# Side-chain swaps in a minibinder against a C40 family peptidase

The target is a C40 family peptidase from Verrucomicrobiaceae, or possibly one domain of it: MAIGGEISAQGQQFMSTSAASRVYRPTSMAYGYPQYLHYNGKYAAAPAGVPPAIYRAVTAANELQGKPYKWGGGHRQLHDRGYDCSGSVSYILFKAGLIRGPMTSSEFRRIGRPGPGRWLNLYVSGDHVFVSICGLRFDTSDYGSNRGDGPKWRPTARKFPGFEVRHLPGL

The starting binder is a 67-residue minibinder: DSSSSADNVEYTEEMDTREVMIADIMYMLDQLDEEEAAGGSPEAARRKRILRRRLKKLKREREAAFQ

Predicted complex (target, then binder):
């Protein structure tokens, strides 16, 4: 279970006077839909002009809609009947060509560079990982849930106390 | 009709249109799957086949655009 806490005010995605609580909110949502990513209530469409890896990541995330949460899912086989948090992120990043195979939440804490990227951000704790892609969260759970209901796009806010924010170079 | 920023915007809009169409068709197919589970109909089955073919064509066009 993730331990609550704030990422240091230095070297991270930080709003100087508003660092009291870390809550993911879509970057430019007006009614729960981000301005960059077209979201129809279940599936998303990447906007034009994103890097090819981002198109592939969105496509991969769409493929996971409707899959249940499964502990260990996605780690022994790429196409699984269900996915856990790190398995779902591994699926997305592998299909995008950004990693060579499945990774654990612990391994994701060392991926890429610290801080936010332009299109794809990873939010990683000791026992959970989720991503945002073009401002829309993809996650297996909501804050306060032990397991969640599986990998899907989530237009709602989420607290992420104790998470690190990371990005991949150029993304 | 020149190499203005309007041409760049139109190209961008066409790419967005394809991805939006793919997402919408995927959602329509899910809805038809739910209808089929609730009894279905020959019309729903025929529409599902048509949408699957169109989705496959759009995905091939997407792949070609990513070369």
């Amino acid at each position: 279970m993730a331990i609550g806490g704030e990422i240091s005010a230095q070297g991270q995605q930080f709003m100087s006077t508003s660092a009291a609580s870390r809550v993911y909110r879509p970057t430019s949502m007006a009614y729960g839909y981000p301005q960059y990513l077209h979201y129809n209530g279940k599936y998303a469409a990447a906007p034009a002009g994103v890097p090819p890896a981002i198109y592939r990541a969105v496509t991969a995330a769409n493929e996971l809609q409707g899959k249940p949460y499964k502990w260990g899912g996605g780690h022994r086989q790429l196409h699984d009947r269900g996915y856990d948090c790190s398995g779902s992120v591994s699926y997305i990043l592998f299909k995008a060509g950004l990693i060579r195979g499945p990774m654990t939440s612990s391994e994701f804490r060392r991926i890429g560079r610290p801080g936010p990227g332009r299109w794809l951000n990873l939010y990683v704790s000791g026992d959970h990982v989720f991503v945002s892609i073009c401002g829309l969260r993809f996650d297996t759970s909501d804050y306060g849930s032990n397991r969640g209901d599986g990998p899907k796009w989530r237009p709602t806010a989420r607290k992420f106390p104790g998470f690190e924010v990371r990005h991949l170079p150029g993304l | 009709d020149s190499s203005s920023s309007a041409d760049n915007v139109e190209y961008t809009e066409e790419m967005d249109t394809r991805e939006v169409m793919i997402a919408d068709i995927m959602y329509m197919l899910d809805q038809l799957d739910e209808e089929e589970a609730a009894g279905g109909s020959p019309e729903a089955a025929r529409r599902k086949r048509i949408l699957r073919r169109r989705l496959k064509k759009l995905k091939r066009e997407r792949e070609a655009a990513f070369q």

The site on the target is mostly loop, running from His38 to Val50, with nearby helical residues such as Tyr55 and Arg56. The binder's first helix lies along this loop. Binder Asp16 rests on target Pro47 and Ala48, and binder Glu19 on target Ala45 and Tyr55. Further along, binder Val20, Ala23, Asp24, Met26, Tyr27 and Asp30 meet a patch formed by target His38, Asn40, Lys42 and Tyr43. From the second helix, binder Phe66 reaches target Tyr55.

All structures and outcomes here are computed, not measured, with each effect judged by comparing predicted interfaces. Swaps always name binder residues. Each mutant is built on and compared with the reference, the best design so far, which at first is the starting binder.

Mutant 1. Problem: Does D24N + M26Q make the binder stick better to the target? Solution: No, predicted binding is far worse. In the reference, binder Asp24 hydrogen-bonds to target Asn40, and binder Met26 lies against target Tyr43. The swaps remove a charge and make a greasy side chain polar, but the mutant cannot be placed reliably on the target, so the cause is unclear.

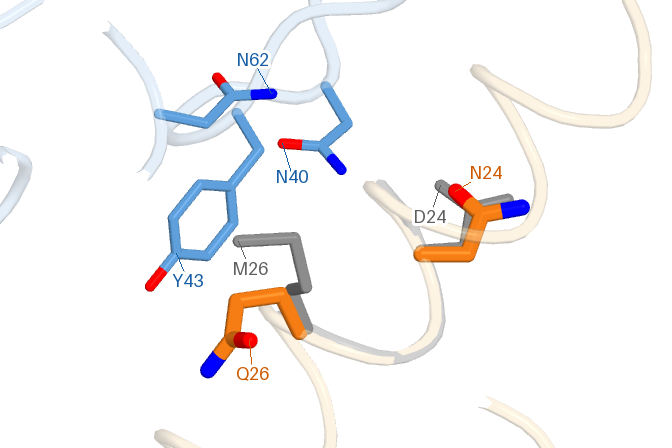
D24N + M26Q laid onto the reference pose, with old side chains gray, new ones orange, and target Asn40, Tyr43 and Asn62 blue. In every panel, a dashed line is a polar contact in that particular model; the description keeps to bonds found in a majority of the models.

Mutant 2. Problem: Would D24S + R62E make the binder better? Solution: Probably not; it looks far worse in the model, which finds no dependable pose. Serine may be too short to keep binder Asp24's hydrogen bond to target Asn40. Binder Arg62 only grazes target Thr59, though reversing its charge could also matter.

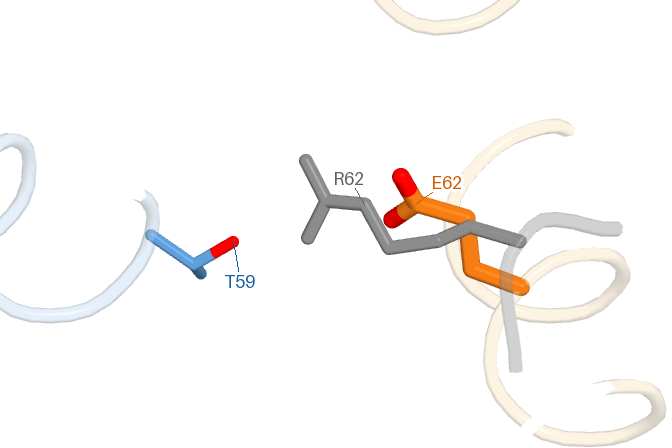
R62E laid onto the reference pose beside target Thr59.

Mutant 3. Problem: If you tried M15I + M26V, what outcome would you anticipate? Solution: A large decline in predicted binding, with the docking left uncertain. Binder Met15 has no lasting contact with the target, whereas binder Met26 touches target Tyr43. Valine has less reach than methionine, and two new beta-branched residues may also weaken the helix.

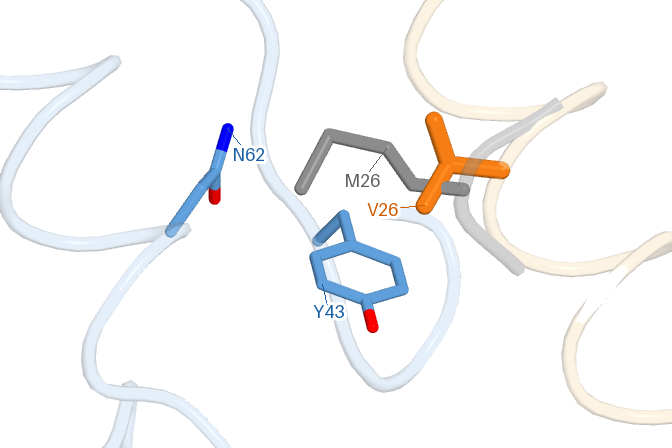
M26V with target Tyr43 and Asn62.

Mutant 4. Problem: Rate A23Q + M26L: helps, hurts, or neutral? Solution: It is predicted to hurt badly. Binder Ala23 sits close to the loop, with a backbone hydrogen bond to target Asn40, and shares target Tyr43 with binder Met26. Glutamine may be too long and polar for that spot, but no trustworthy pose emerges to test the idea.

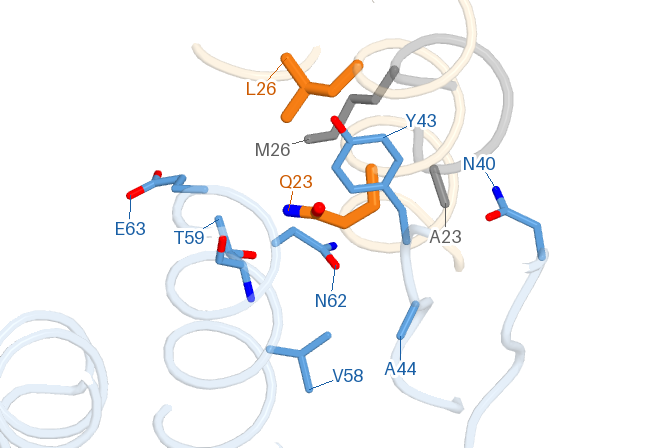
A23Q + M26L laid onto the reference pose, among target residues including Asn40, Tyr43, Ala44 and Asn62.

Mutant 5. Problem: In your view, does D30N + F66D tighten binding? Solution: No, computed binding is much worse, and the binder's position becomes uncertain. Binder Asp30 forms a salt bridge with target Lys42 and a hydrogen bond to target Tyr43, and neutral asparagine cannot keep the bridge. F66D puts a charge where a ring lay against target Tyr55. Either loss could be costly.

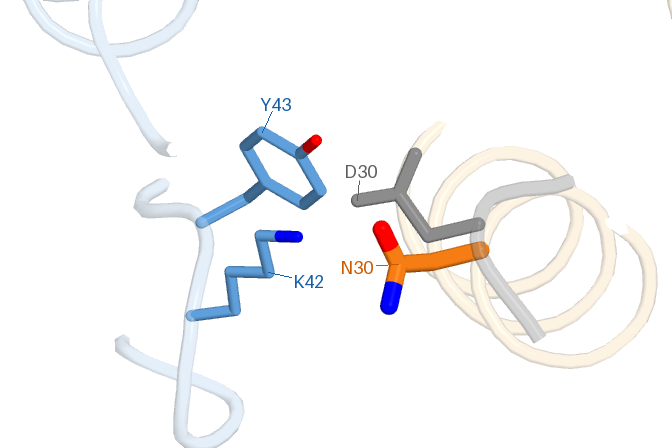
D30N laid onto the reference pose beside target Lys42 and Tyr43.

Mutant 6. Problem: Would D30L + R62K improve the binder? Solution: Probably not; the prediction is far worse and gives no reliable complex. Leucine can form neither of binder Asp30's polar links to target Lys42 and Tyr43. Since R62K keeps its charge at a marginal contact, the lost acid is the likelier cause, though it is not tested alone.

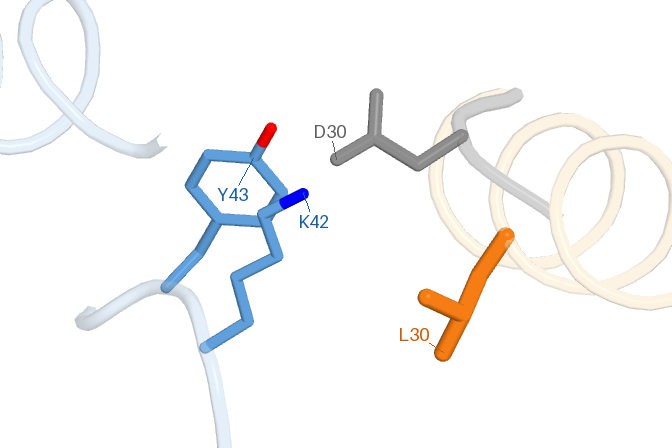
D30L laid onto the reference pose beside target Lys42 and Tyr43.

Mutant 7. Problem: What would you expect from D24P + Y27L? Solution: A decline in modelled binding, in a different pose. Binder position 24 trades its hydrogen bond to target Asn40 for contact with target Ala45. Where binder Tyr27 covered target Asn40, Lys42 and Tyr43, leucine leaves the lysine and adds target Ala44 and Ala45. Proline tends to distort helices, which may explain the rearrangement.

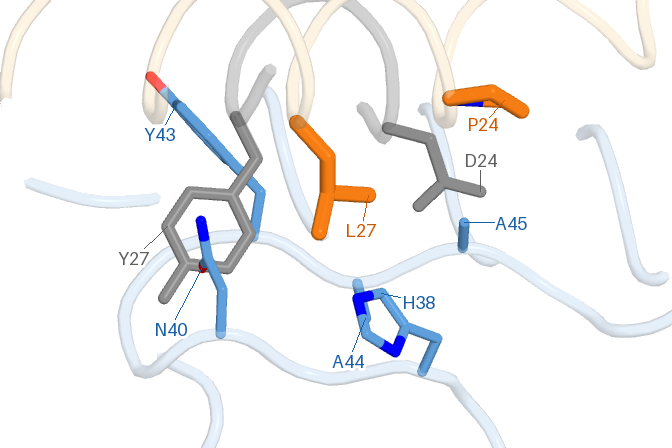
D24P + Y27L, with the old binder laid onto the new pose, near target His38, Asn40, Tyr43, Ala44 and Ala45.

Mutant 8. Problem: Rate A23L + F66W: helps, hurts, or neutral? Solution: It hurts predicted binding severely, leaving no credible pose. Both swaps enlarge side chains already in contact, binder Ala23 with target Tyr43 and binder Phe66 with target Tyr55. Crowding at either place is plausible.

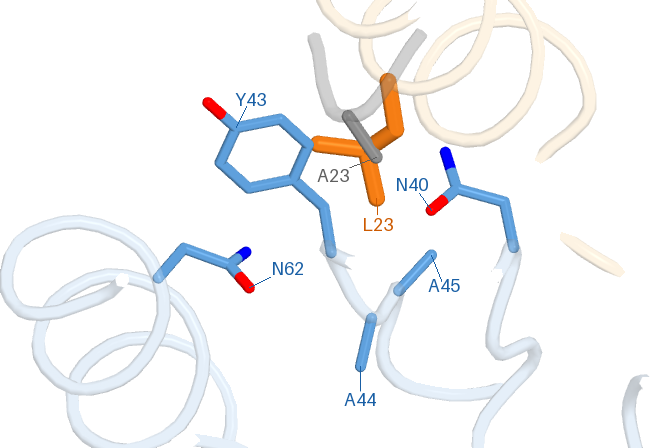
A23L with target Asn40, Tyr43, Ala44, Ala45 and Asn62.

Mutant 9. Problem: Does M26R + Y27A help the binder hold the target? Solution: No, binding is predicted to be far weaker, and the model cannot settle on a placement. Binder Met26 and Tyr27 both lean on target Tyr43. Alanine removes a broad ring, while arginine brings positive charge toward a patch containing target Lys42, so both may contribute.

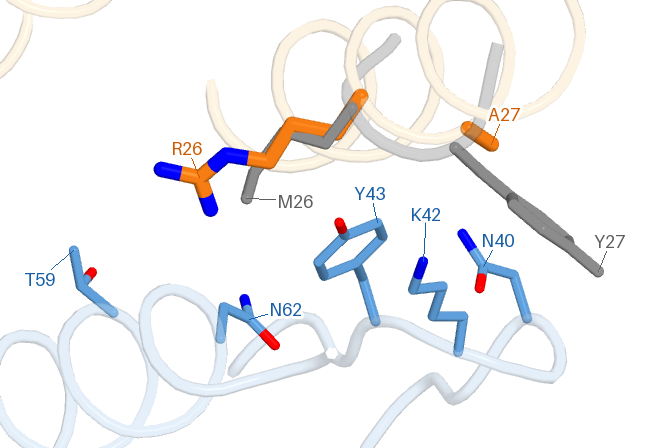
M26R + Y27A laid onto the reference pose near target Asn40, Lys42, Tyr43, Thr59 and Asn62.

Mutant 10. Problem: Would A23V make the binder better? Solution: Probably, yes, and by a large predicted margin. Binder Val23 keeps alanine's backbone hydrogen bond to target Asn40 and its contact with target Tyr43, and also reaches target Ala44 and Ala45. Elsewhere, binder Tyr11 gains a backbone-to-backbone hydrogen bond with target Gly49, and binder Asp24 bonds to target His38. Binder Glu19 leaves target Ala45 and hydrogen-bonds to target Tyr55. Valine's compact branch seems to fill a small hollow and seat the whole helix better. This mutant becomes the reference.

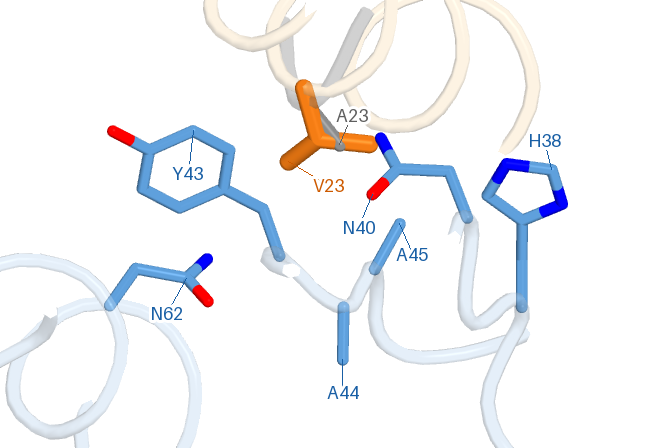
A23V with target His38, Asn40, Tyr43, Ala44, Ala45 and Asn62.

Mutant 11. Problem: If you tried Y11K + Y27Q, what would you anticipate? Solution: A predicted decline, with a shift in pose. Tyr11, in a binder loop, nestles against target Ala48, Val50 and Tyr55 and bonds to target Gly49; lysine holds none of these. Binder Gln27 gains hydrogen bonds to target Asn40 but loses the ring's contacts with target Gly41 and Lys42. Binder Glu19's bond to target Tyr55 also goes. The new polar links apparently cannot repay these losses.

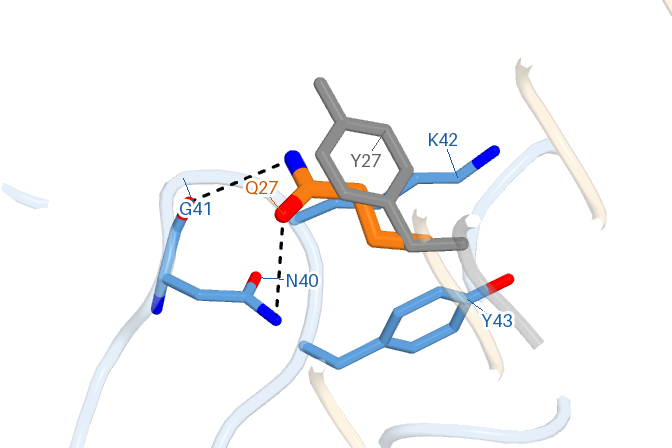
Y27Q with target Asn40, Gly41, Lys42 and Tyr43.

Mutant 12. Problem: Rate E19A + R62Q: helps, hurts, or neutral? Solution: It helps, according to the prediction. Binder Ala19 gives up glutamate's hydrogen bond and packing with target Tyr55, and only brushes that ring and target Ala45. Binder Gln62 settles against the same ring, which arginine hardly reached. Target Tyr55 may prefer uncharged neighbours, though neither swap can be credited separately. Both carry forward into the new reference.

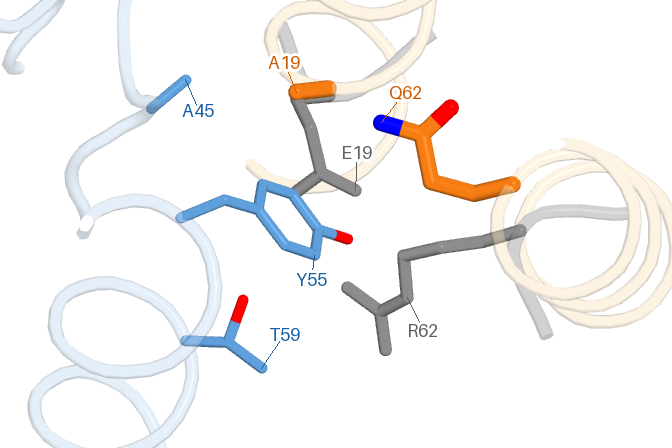
E19A + R62Q with target Ala45, Tyr55 and Thr59.

Mutant 13. Problem: Does A19L + Q62I make the binder stick better? Solution: No, modelled binding is far worse. Both new side chains press on target Tyr55, where binder Gln62 already packed and binder Ala19 left room. Binder Asp7 loses a salt bridge with target Arg56, and binder Tyr11 loses its packing and hydrogen bond with target Ala46. Added bulk around target Tyr55 may push the binder's loop aside.

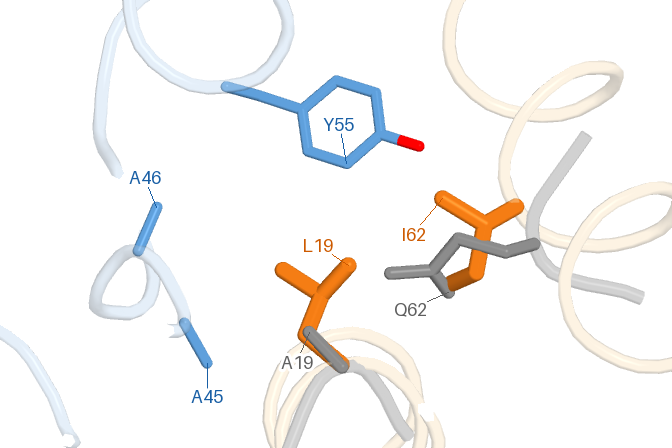
A19L + Q62I with target Ala45, Ala46 and Tyr55.

Mutant 14. Problem: Would D16A + D24N give a better binder? Solution: Probably, yes; predicted binding improves. Binder Ala16 still rests on target Pro47 and Ala48, without aspartate's hydrogen bond to the latter's backbone. Binder Asn24 keeps the bond to target Asn40 but drops the one to target His38. These contacts do not explain the gain; burying less charge might. D24N also appears in mutant 1, so its partner swap or the background evidently matters. This mutant becomes the reference.

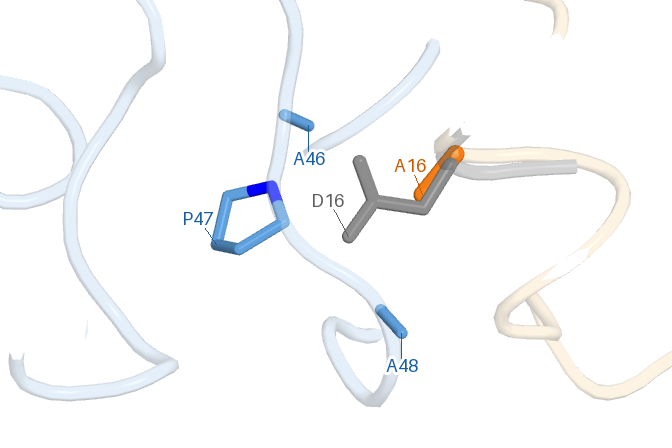
D16A with target Ala46, Pro47 and Ala48.

Mutant 15. Problem: What outcome would you anticipate for A16Y + V23N? Solution: A decline in computed binding. Binder Tyr16 adds target His38, Ala45 and Ala46 to alanine's contacts, and binder Ala6 gains a backbone hydrogen bond to target Arg56. Binder Asn23 replaces valine's packing against target Ala44 with a hydrogen bond to its backbone. The extra contacts do not account for a decline, but a polar amide may suit valine's hollow poorly.

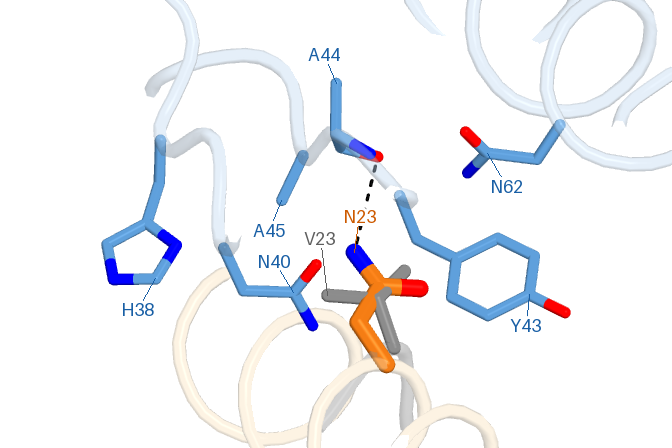
V23N with target His38, Asn40, Tyr43, Ala44, Ala45 and Asn62.

Mutant 16. Problem: Rate A19S + F66R: helps, hurts, or neutral? Solution: Neutral in the prediction, so the reference stands. Binder Ser19, like alanine, only skims target Ala45 and Tyr55. Binder Arg66 takes over phenylalanine's contact with target Tyr55, suggesting that a ring is not essential here. Its charge lies near target Arg56, and binder Tyr11 loses its bond with target Gly49, without evident net cost.

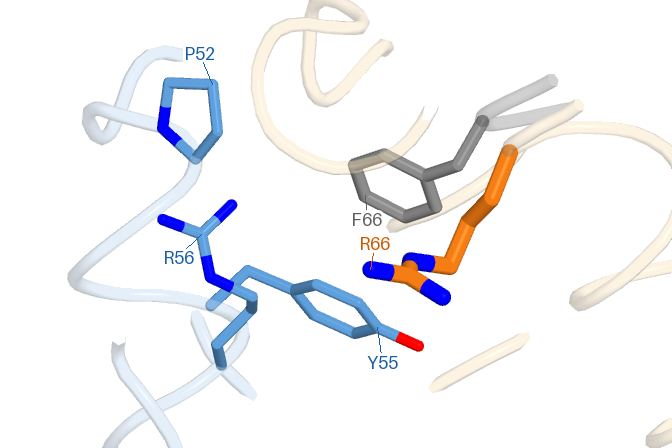
F66R with target Pro52, Tyr55 and Arg56.

Mutant 17. Problem: In your view, does V20T strengthen binding? Solution: No, predicted binding stays roughly where it was, and the reference is kept. Binder Val20 lies against target His38, while threonine makes only glancing contact with it and target Ala45. The similar shapes of the two side chains may explain the tolerance.

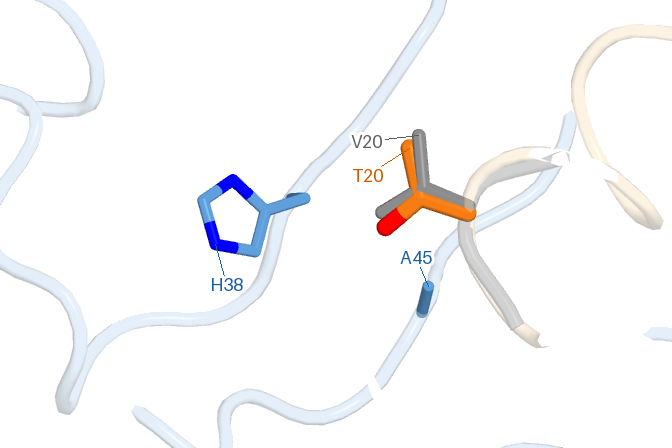
V20T with target His38 and Ala45.

Mutant 18. Problem: Would A6D + A44V make the binder better? Solution: Probably not; it looks unchanged in the model, and neither swap is kept. Binder Ala6 has only faint contact with target Pro52 and Arg56, which aspartate does not maintain. Binder position 44, in the second helix, has no regular target contact with either side chain. Both positions appear peripheral.

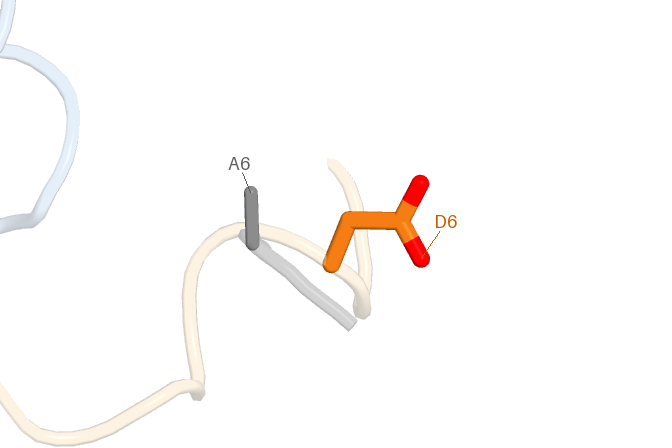
A6D, with the old binder laid onto the new pose and no target residue close enough to draw.

Mutant 19. Problem: If you tried E13G + V23R, what would you expect? Solution: A steep decline in predicted binding. Glycine loses most of binder Glu13's contact with target Ala48 and may loosen the helix. Binder Arg23 still lies against the loop and bonds to the backbone of target His38, but lacks valine's backbone bond to target Asn40. Binder Tyr11 and Asn24 lose their bonds to target Gly49 and Asn40, respectively, and binder Tyr27 leaves target Tyr43. The long arginine may be wedging the surfaces apart.

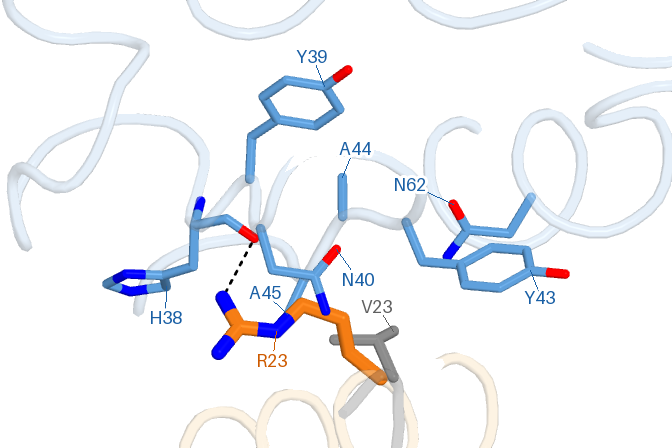
V23R with target His38, Tyr39, Asn40, Tyr43, Ala44, Ala45 and Asn62.

The best design overall is mutant 14, which carries D16A + E19A + A23V + D24N + R62Q and is predicted to bind far better than the start: DSSSSADNVEYTEEMATRAVMIVNIMYMLDQLDEEEAAGGSPEAARRKRILRRRLKKLKREQEAAFQ

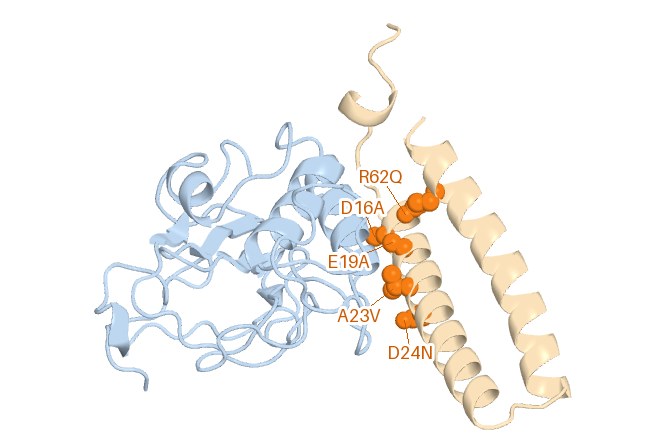
The final complex, with the target pale blue, the binder pale orange, and side chains that differ from the start as orange spheres.

For this target, the predictions favor a helix fitted closely to the loop, with a compact hydrophobic side chain at binder position 23 against target Tyr43 and Ala44. Valine there gives the only gain traceable to a single swap. Alanine seems too small, and mutants carrying leucine, glutamine, asparagine or arginine all fare worse, although each has a second swap.

They also favor keeping binder Tyr11 against target Ala46 to Val50, binder Met26 and Tyr27 around target Tyr43, an acid at binder position 30 for target Lys42, and a hydrogen-bonding partner for target Asn40 at binder position 24. Small neutral residues suit binder positions 16 and 19, with glutamine at 62 and phenylalanine at 66 beside target Tyr55. These preferences rest on paired swaps and are less certain. Binder position 20 tolerates threonine, and 66 tolerates arginine when serine is at 19.

The predictions argue against proline within the contact helix, removing the binder's interface tyrosines, and added hydrophobic bulk at binder positions 19 and 62 together. Across these mutants, a close fit appears to matter more to modelled binding than extra hydrogen bonds.